Changes to an antibody Fv modelled against a putative Fis-like DNA-binding protein

The target, a putative Fis-like DNA-binding protein from Gammaproteobacteria: MGAPTPTDIAEPFSLRQAVERSMAVYLSDIDEEDENLVANLYDLVMSEIEPPLIQAVLDHNAGNQSRTSTMLGLNRGTLRKKIRQYGLRV

The starting Fv: VH: EVQLQQSGAELVRAGSSVKMSCKASGYTFTKRNMNWVKQRPGQGLEWIGYIDPEDGEAKYNEKFKGKTTLTVDKSSSTAYMQLRSLTSEDSAVYFCARIRRAFGKNALVYWGQGTTLTVSS VL: DIQMTQTTSSLSASLGDRVTISCRASQDIERYLNWYQQKPDGTVSLLIYYNKFLRSGVPSRFSGSGSGTDYSLTISNLEQEDIATYFCQQGYNPSGTFGGGTKLEIK

The two are predicted to dock like this:
């Protein structure tokens, strides 16, 4: 609901292409007059990407945080912190 | 510098109509939707609707459909809000505010100073 | 419609205090939550967008947090200029619903 929906994506659809298309949309919406409002662009983008990434791997592992942390290459403490920070479903 | 300059205070009789303005400067007027927000005395903020200045299409909070009409004049970079069939419930300060998209979705980045409307019986 | 609730309508604190203003959404708004400041003269300005990102020029003593339905604004080291009413607003859908506001006064 919040993020733009890809349209007319040529197949095969790759993760790289999804990021490229999404960033093109986001950057086209940024006002030149508001460049100070995007000083945190990296953190803004990662705040959109990390929740669905972690949620997908959590779902894949039926909520098993040990397997999830191993798959993501994050230690258990880091994973728990992100789950809490983002309000993810376990 | 982005500025939204609103028209002056209005004192109008119940049952009549009023049209207030919001003149934009410091950006390309047609590139961003213009929003309108109501604030009754001592109360919170209430979203009225927005208008896309490029094509003149407006979207309204259901509560304000039939009460309000949003328009724009591209040549003067001015947005307008008309309120009809005024009652005492319409006495409020009305703000125009410009949206920023992408991050903080529907965030109102720039605000006008507000137009005070007083409806007399 | 998504309803936004600020249960505390007014709040008094001393200079230098840390205050927290709460905001609850009637549904998960995925951190699409904005905070606005209205000064006593009626001037409204955006303070925080997307839950925790400060608008340029906003002092770092302001911070936002939360997820899901529960969000908060924290002001540390309260200053005289922070006298204002603070509104949350969901940016999740176009209706842009606001909370009722929390008026902050300094004793």

The starting Fv covers a largely helical site, where target Tyr26, Leu37, Leu41, Leu44 and Val45 form a hydrophobic patch bordered by acidic Asp29, Asp31, Asp34 and Glu48. Antibody residues are marked heavy or light, and all others belong to the target. Numbering is sequential along each chain. All structures and binding outcomes here come from computation, and none is measured.

The first mutant, heavy Tyr27→Asn with light Tyr32→Trp, ranks worse than the start. Asparagine loses a faint contact with Glu33, while tryptophan rests against Glu48 without tyrosine's hydrogen bond. The pose also shifts, so neither change can be singled out.

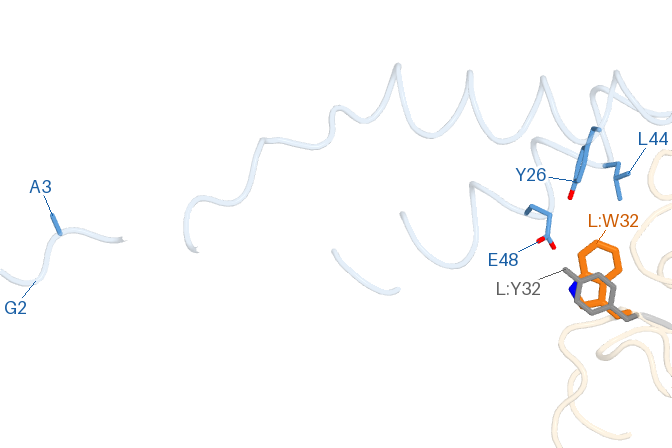
Light Tyr32→Trp, with the old side chain gray, the new one orange, and target residues including Tyr26, Leu44 and Glu48 blue. The close-ups each come from a single predicted structure, whose polar contacts are dashed; the text counts only contacts that most of the models share.

Heavy Arg32→Lys with light Arg31→Trp is expected to enhance affinity and becomes the running best. Lysine retains arginine's bonds to Asp31 and the Asp29 backbone and adds a salt bridge to Asp29. As the pose shifts, tryptophan trades backbone hydrogen bonds at Ser47 and Tyr86 for one at Gln85, and lies against Gln85 and Tyr86. Both charge pairing and broader packing may contribute.

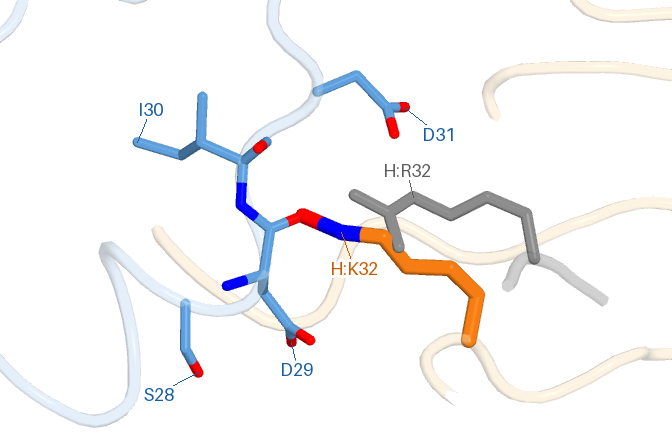
Heavy Arg32→Lys beside target Asp29, Ile30 and Asp31.

With heavy Arg100→Phe, Phe103→Leu and Ala107→Ile, the modelled interaction gets stronger, and all three are carried forward. Arginine only grazes Asp34, whereas the new phenylalanine packs against Asp34 and Leu37, plausibly suiting the patch's nonpolar edge. Leucine still covers Tyr26, Leu44 and Val45, and isoleucine makes no lasting contact. In the shifted pose, heavy Arg98 leaves Asp31 and pairs with Glu33 and Asp34.

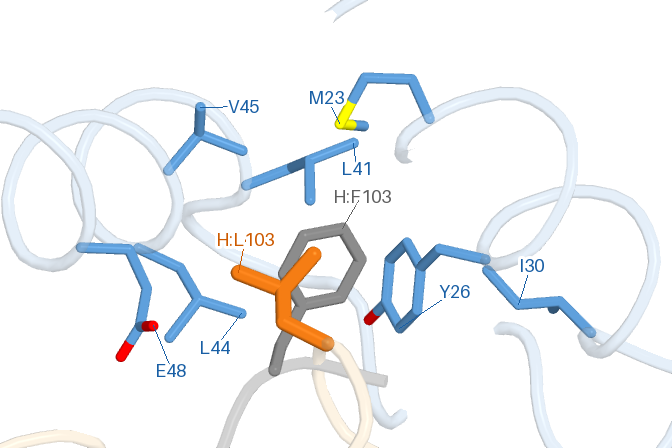
Heavy Phe103→Leu among target Met23, Tyr26, Leu44, Val45 and Glu48.

Heavy Arg98→Tyr with light Tyr32→Ile ranks far worse than the running best. No reliable pose emerges, so the new contacts are unknown. Chemically, tyrosine cannot replace the salt bridges to Glu33 and Asp34, nor isoleucine the hydrogen bond to Glu48.

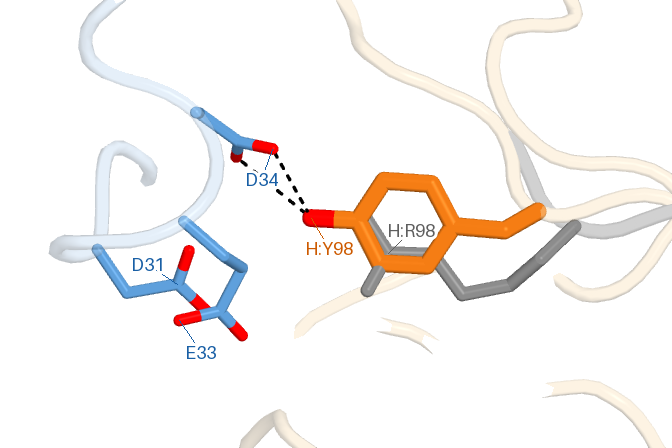
Heavy Arg98→Tyr with target Asp31, Glu33 and Asp34.

For heavy Arg98→Glu and Phe100→Trp, the predicted effect is strongly negative. Glutamate loses both salt bridges and is probably repelled by Glu33 and Asp34. Tryptophan keeps Leu37 but exchanges Asp34 for Tyr26, and heavy Leu103 loses Val45, so disturbed packing may add to the cost.

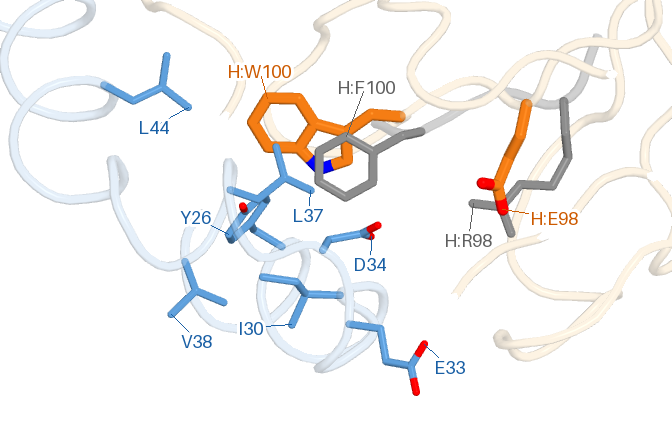
Heavy Arg98→Glu and Phe100→Trp near target Tyr26, Glu33, Asp34 and Leu37.

Combining heavy Tyr110→Trp with light Tyr32→Met and Arg55→Thr is predicted to be very harmful. Tryptophan, lacking a hydroxyl, loses hydrogen bonds to Asp34 and the Glu33 backbone. Methionine gives up the bond to Glu48, and the short threonine hardly reaches Leu37, against which arginine packs.

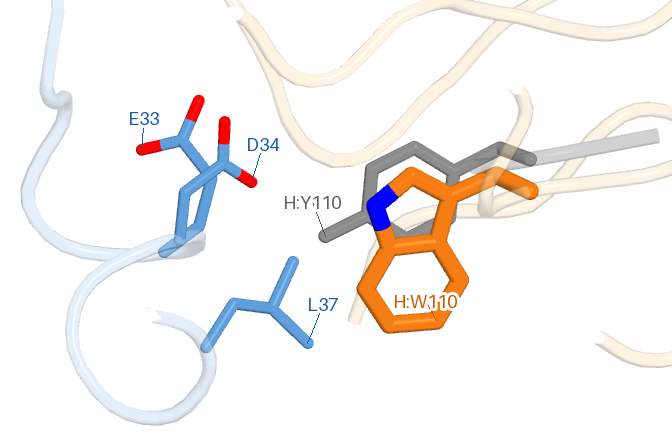
Heavy Tyr110→Trp beside target Glu33, Asp34 and Leu37.

Heavy Leu103→Phe with light Trp31→Ile is expected to reduce affinity. Phenylalanine adds Ser22 and Met23 to leucine's contacts, but isoleucine abandons Gln85 and Tyr86, and light Tyr50 loses its hydrogen bonds. The light-chain losses may outweigh the extra packing.

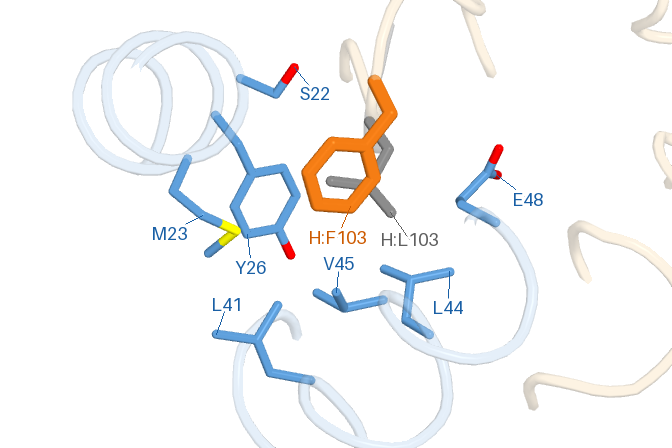
Heavy Leu103→Phe among target Ser22, Met23, Tyr26, Leu44 and Val45.

The modelled interaction gets weaker with heavy Gly26→Ala and light Phe53→Trp. Alanine, like glycine, merely brushes Glu33, and either aromatic ring covers Asn40, Asp43 and Leu44. The contacts do not explain this result.

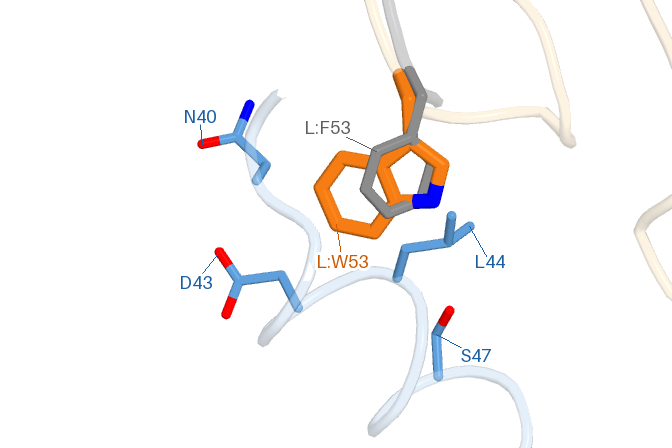
Light Phe53→Trp with target Asn40, Asp43, Leu44 and Ser47.

Light Tyr49→Lys and Tyr50→Trp together rank far worse. Lysine turns a marginal contact with Leu37 into a backbone hydrogen bond. Tryptophan keeps only Leu44, losing tyrosine's hydrogen bonds to Glu48 and the Ser47 backbone along with its packing on both. A larger ring seems a poor substitute at this polar edge.

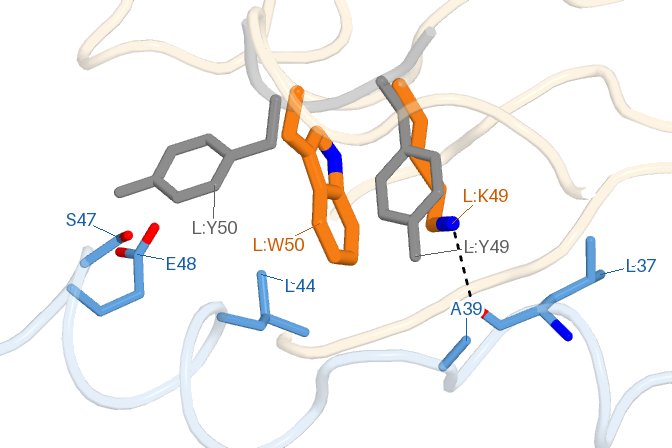
Light Tyr49→Lys and Tyr50→Trp near target Leu37, Leu44, Ser47 and Glu48.

Light Trp31→Met with Phe53→Arg is expected to reduce affinity sharply. Methionine retains Tyr86 but loses Gln85. Arginine gives up the ring's contact with Asn40 while gaining a salt bridge to Asp43 and hydrogen bonds to its backbone and to Ser47. These apparently fail to compensate, perhaps because light Tyr50 again loses its hydrogen bonds.

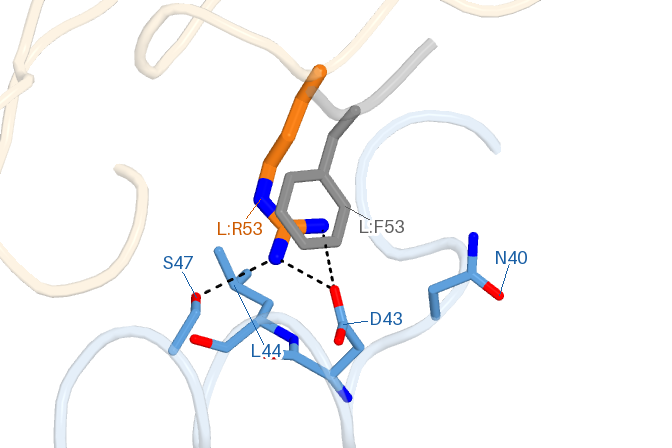
Light Phe53→Arg beside target Asn40, Asp43, Leu44 and Ser47.

The predicted effect of heavy Leu103→Arg with light Phe53→Tyr and Ser56→Asn is strongly negative. The old side chains touch the hydrophobic patch, Asn40, Asp43 and Asn36, but the mutant cannot be placed with confidence. Burying a charge against Tyr26, Leu44 and Val45 is one plausible cause.

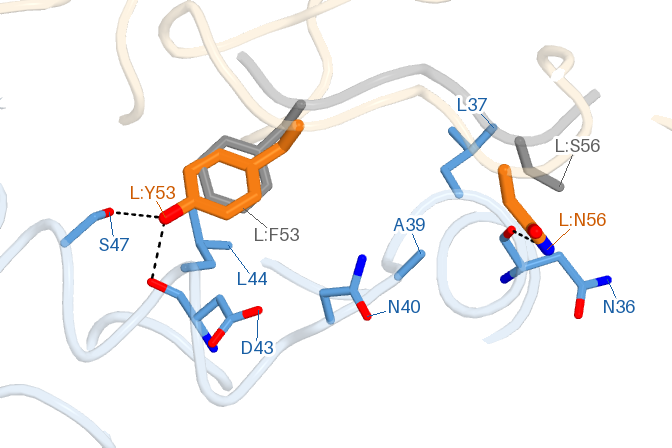
Light Phe53→Tyr and Ser56→Asn with target Asn36, Asn40, Asp43 and Leu44.

Heavy Gly26→His with light Tyr32→Asn is predicted to be harmless, ranking about level, and is not kept. Histidine, like glycine, only skims Glu33. Asparagine loses contact with Glu48, which instead forms a salt bridge with heavy Lys105. Light Tyr32 thus appears replaceable, at least in this setting.

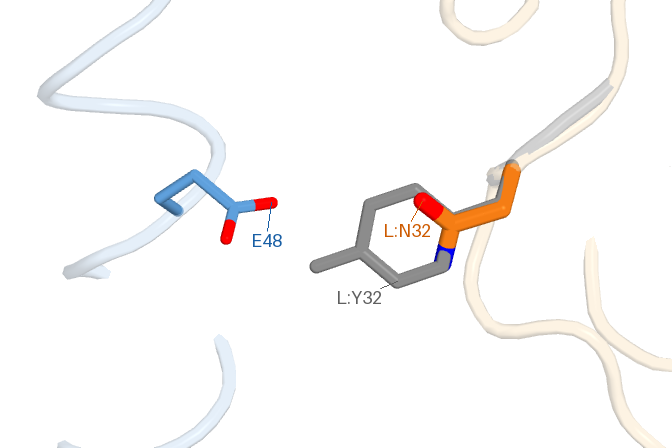
Light Tyr32→Asn near target Glu48.

Heavy Ala58→Thr with Ala102→Leu is predicted to be helpful and becomes the running best. Heavy position 58 makes no stable contact either way. At heavy 102, alanine scarcely meets Tyr26, whereas leucine reaches Leu44. Heavy Phe100 also gains Ile30 and Val38, and heavy Lys32 regains its bridge to Asp31. Fuller coverage of the hydrophobic patch is a likely contributor, though neither change is tested alone.

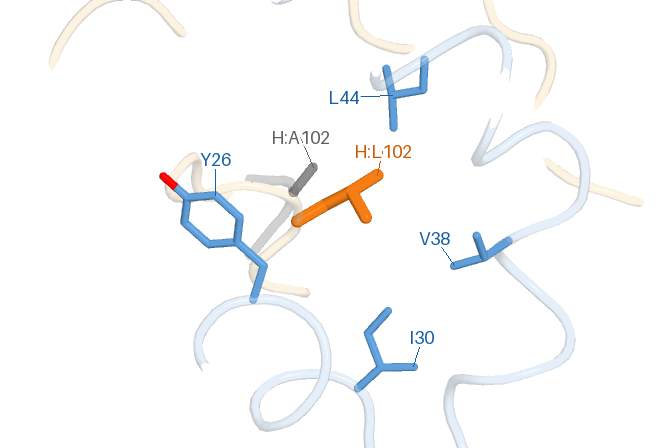
Heavy Ala102→Leu among target Tyr26, Ile30, Val38 and Leu44.

With heavy Tyr27→His and light Phe53→Tyr, the modelled interaction gets much weaker. Histidine still lies against Glu33, and the new tyrosine loses only Ser47. The cost may be indirect, since heavy Arg98 loses both salt bridges and heavy Lys32 its bond to the Asp29 backbone, despite a new bridge to Asp34.

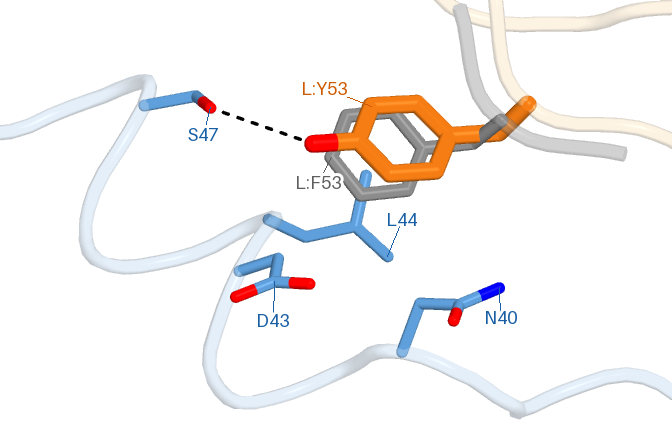
Light Phe53→Tyr beside target Asn40, Asp43, Leu44 and Ser47.

Heavy Gly104→Tyr with light Tyr50→Leu ranks far worse. The new tyrosine covers Val25 and Tyr26, where glycine offers little. Leucine, however, only grazes Leu44 and drops the hydrogen bonds to Ser47 and Glu48, a loss that probably exceeds any gain.

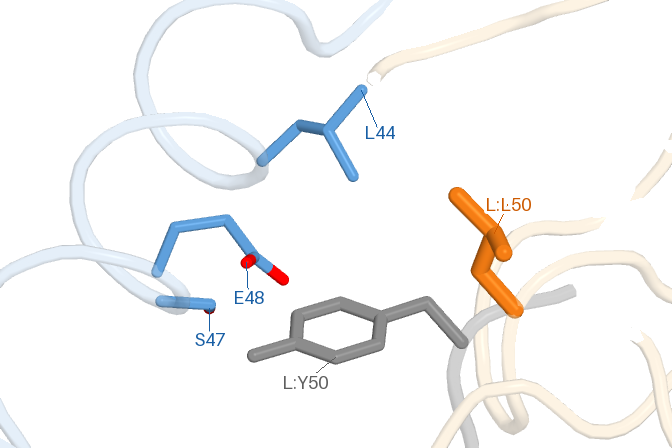
Light Tyr50→Leu with target Leu44, Ser47 and Glu48.

Heavy Gly104→Phe with light Tyr50→Phe is expected to reduce affinity. The heavy-chain ring gains Val25, while the light-chain ring keeps Leu44 but loses Ser47 and Glu48. This suggests that the tyrosine hydroxyl matters, although replacing a flexible glycine may carry its own cost.

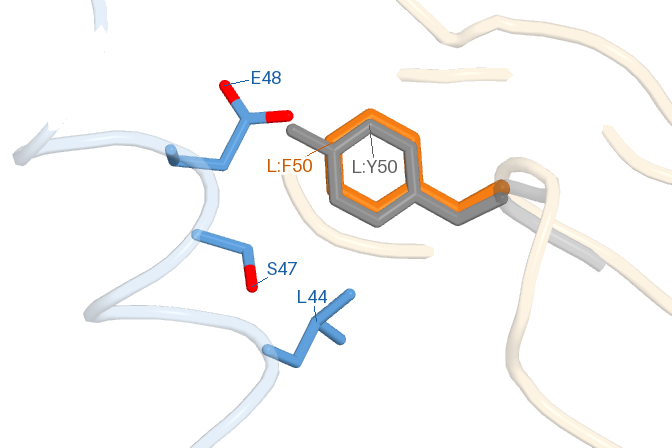
Light Tyr50→Phe near target Leu44, Ser47 and Glu48.

The best design overall carries heavy Arg32→Lys, Ala58→Thr, Arg100→Phe, Ala102→Leu, Phe103→Leu and Ala107→Ile, plus light Arg31→Trp. It ranks far better than the start, and its interface is predicted with confidence.

Its sequence: VH: EVQLQQSGAELVRAGSSVKMSCKASGYTFTKKNMNWVKQRPGQGLEWIGYIDPEDGETKYNEKFKGKTTLTVDKSSSTAYMQLRSLTSEDSAVYFCARIFRLLGKNILVYWGQGTTLTVSS VL: DIQMTQTTSSLSASLGDRVTISCRASQDIEWYLNWYQQKPDGTVSLLIYYNKFLRSGVPSRFSGSGSGTDYSLTISNLEQEDIATYFCQQGYNPSGTFGGGTKLEIK

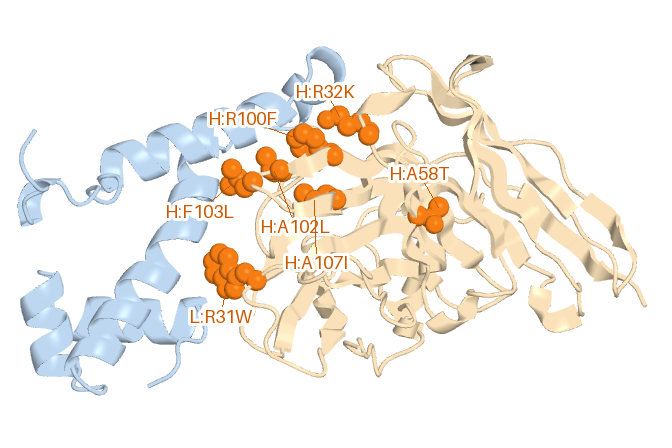
The whole final complex, with the target pale blue, the Fv pale orange and side chains that differ from the start as orange spheres.

Against this target, the predictions favor a nonpolar center ringed by partners for the acidic border. Heavy Phe100, Leu102 and Leu103 cover the patch around Tyr26, Leu37, Leu44 and Val45. Positive side chains at heavy 31, 32, 98 and 101 meet Asp29, Asp31, Glu33 and Asp34, supported by hydrogen bonds from heavy Tyr110. The light chain does best with particular aromatics: tryptophan at 31 against Gln85 and Tyr86, tyrosine at 50 bonding to Ser47 and Glu48, and phenylalanine at 53 over Asn40, Asp43 and Leu44.

Because the changes come in groups, each preference is an inference. The predictions disfavor removing the positive charge at heavy 98, placing a charge at heavy 103, and replacing heavy Tyr110 or those three light-chain aromatics, even when the mutant gains other contacts.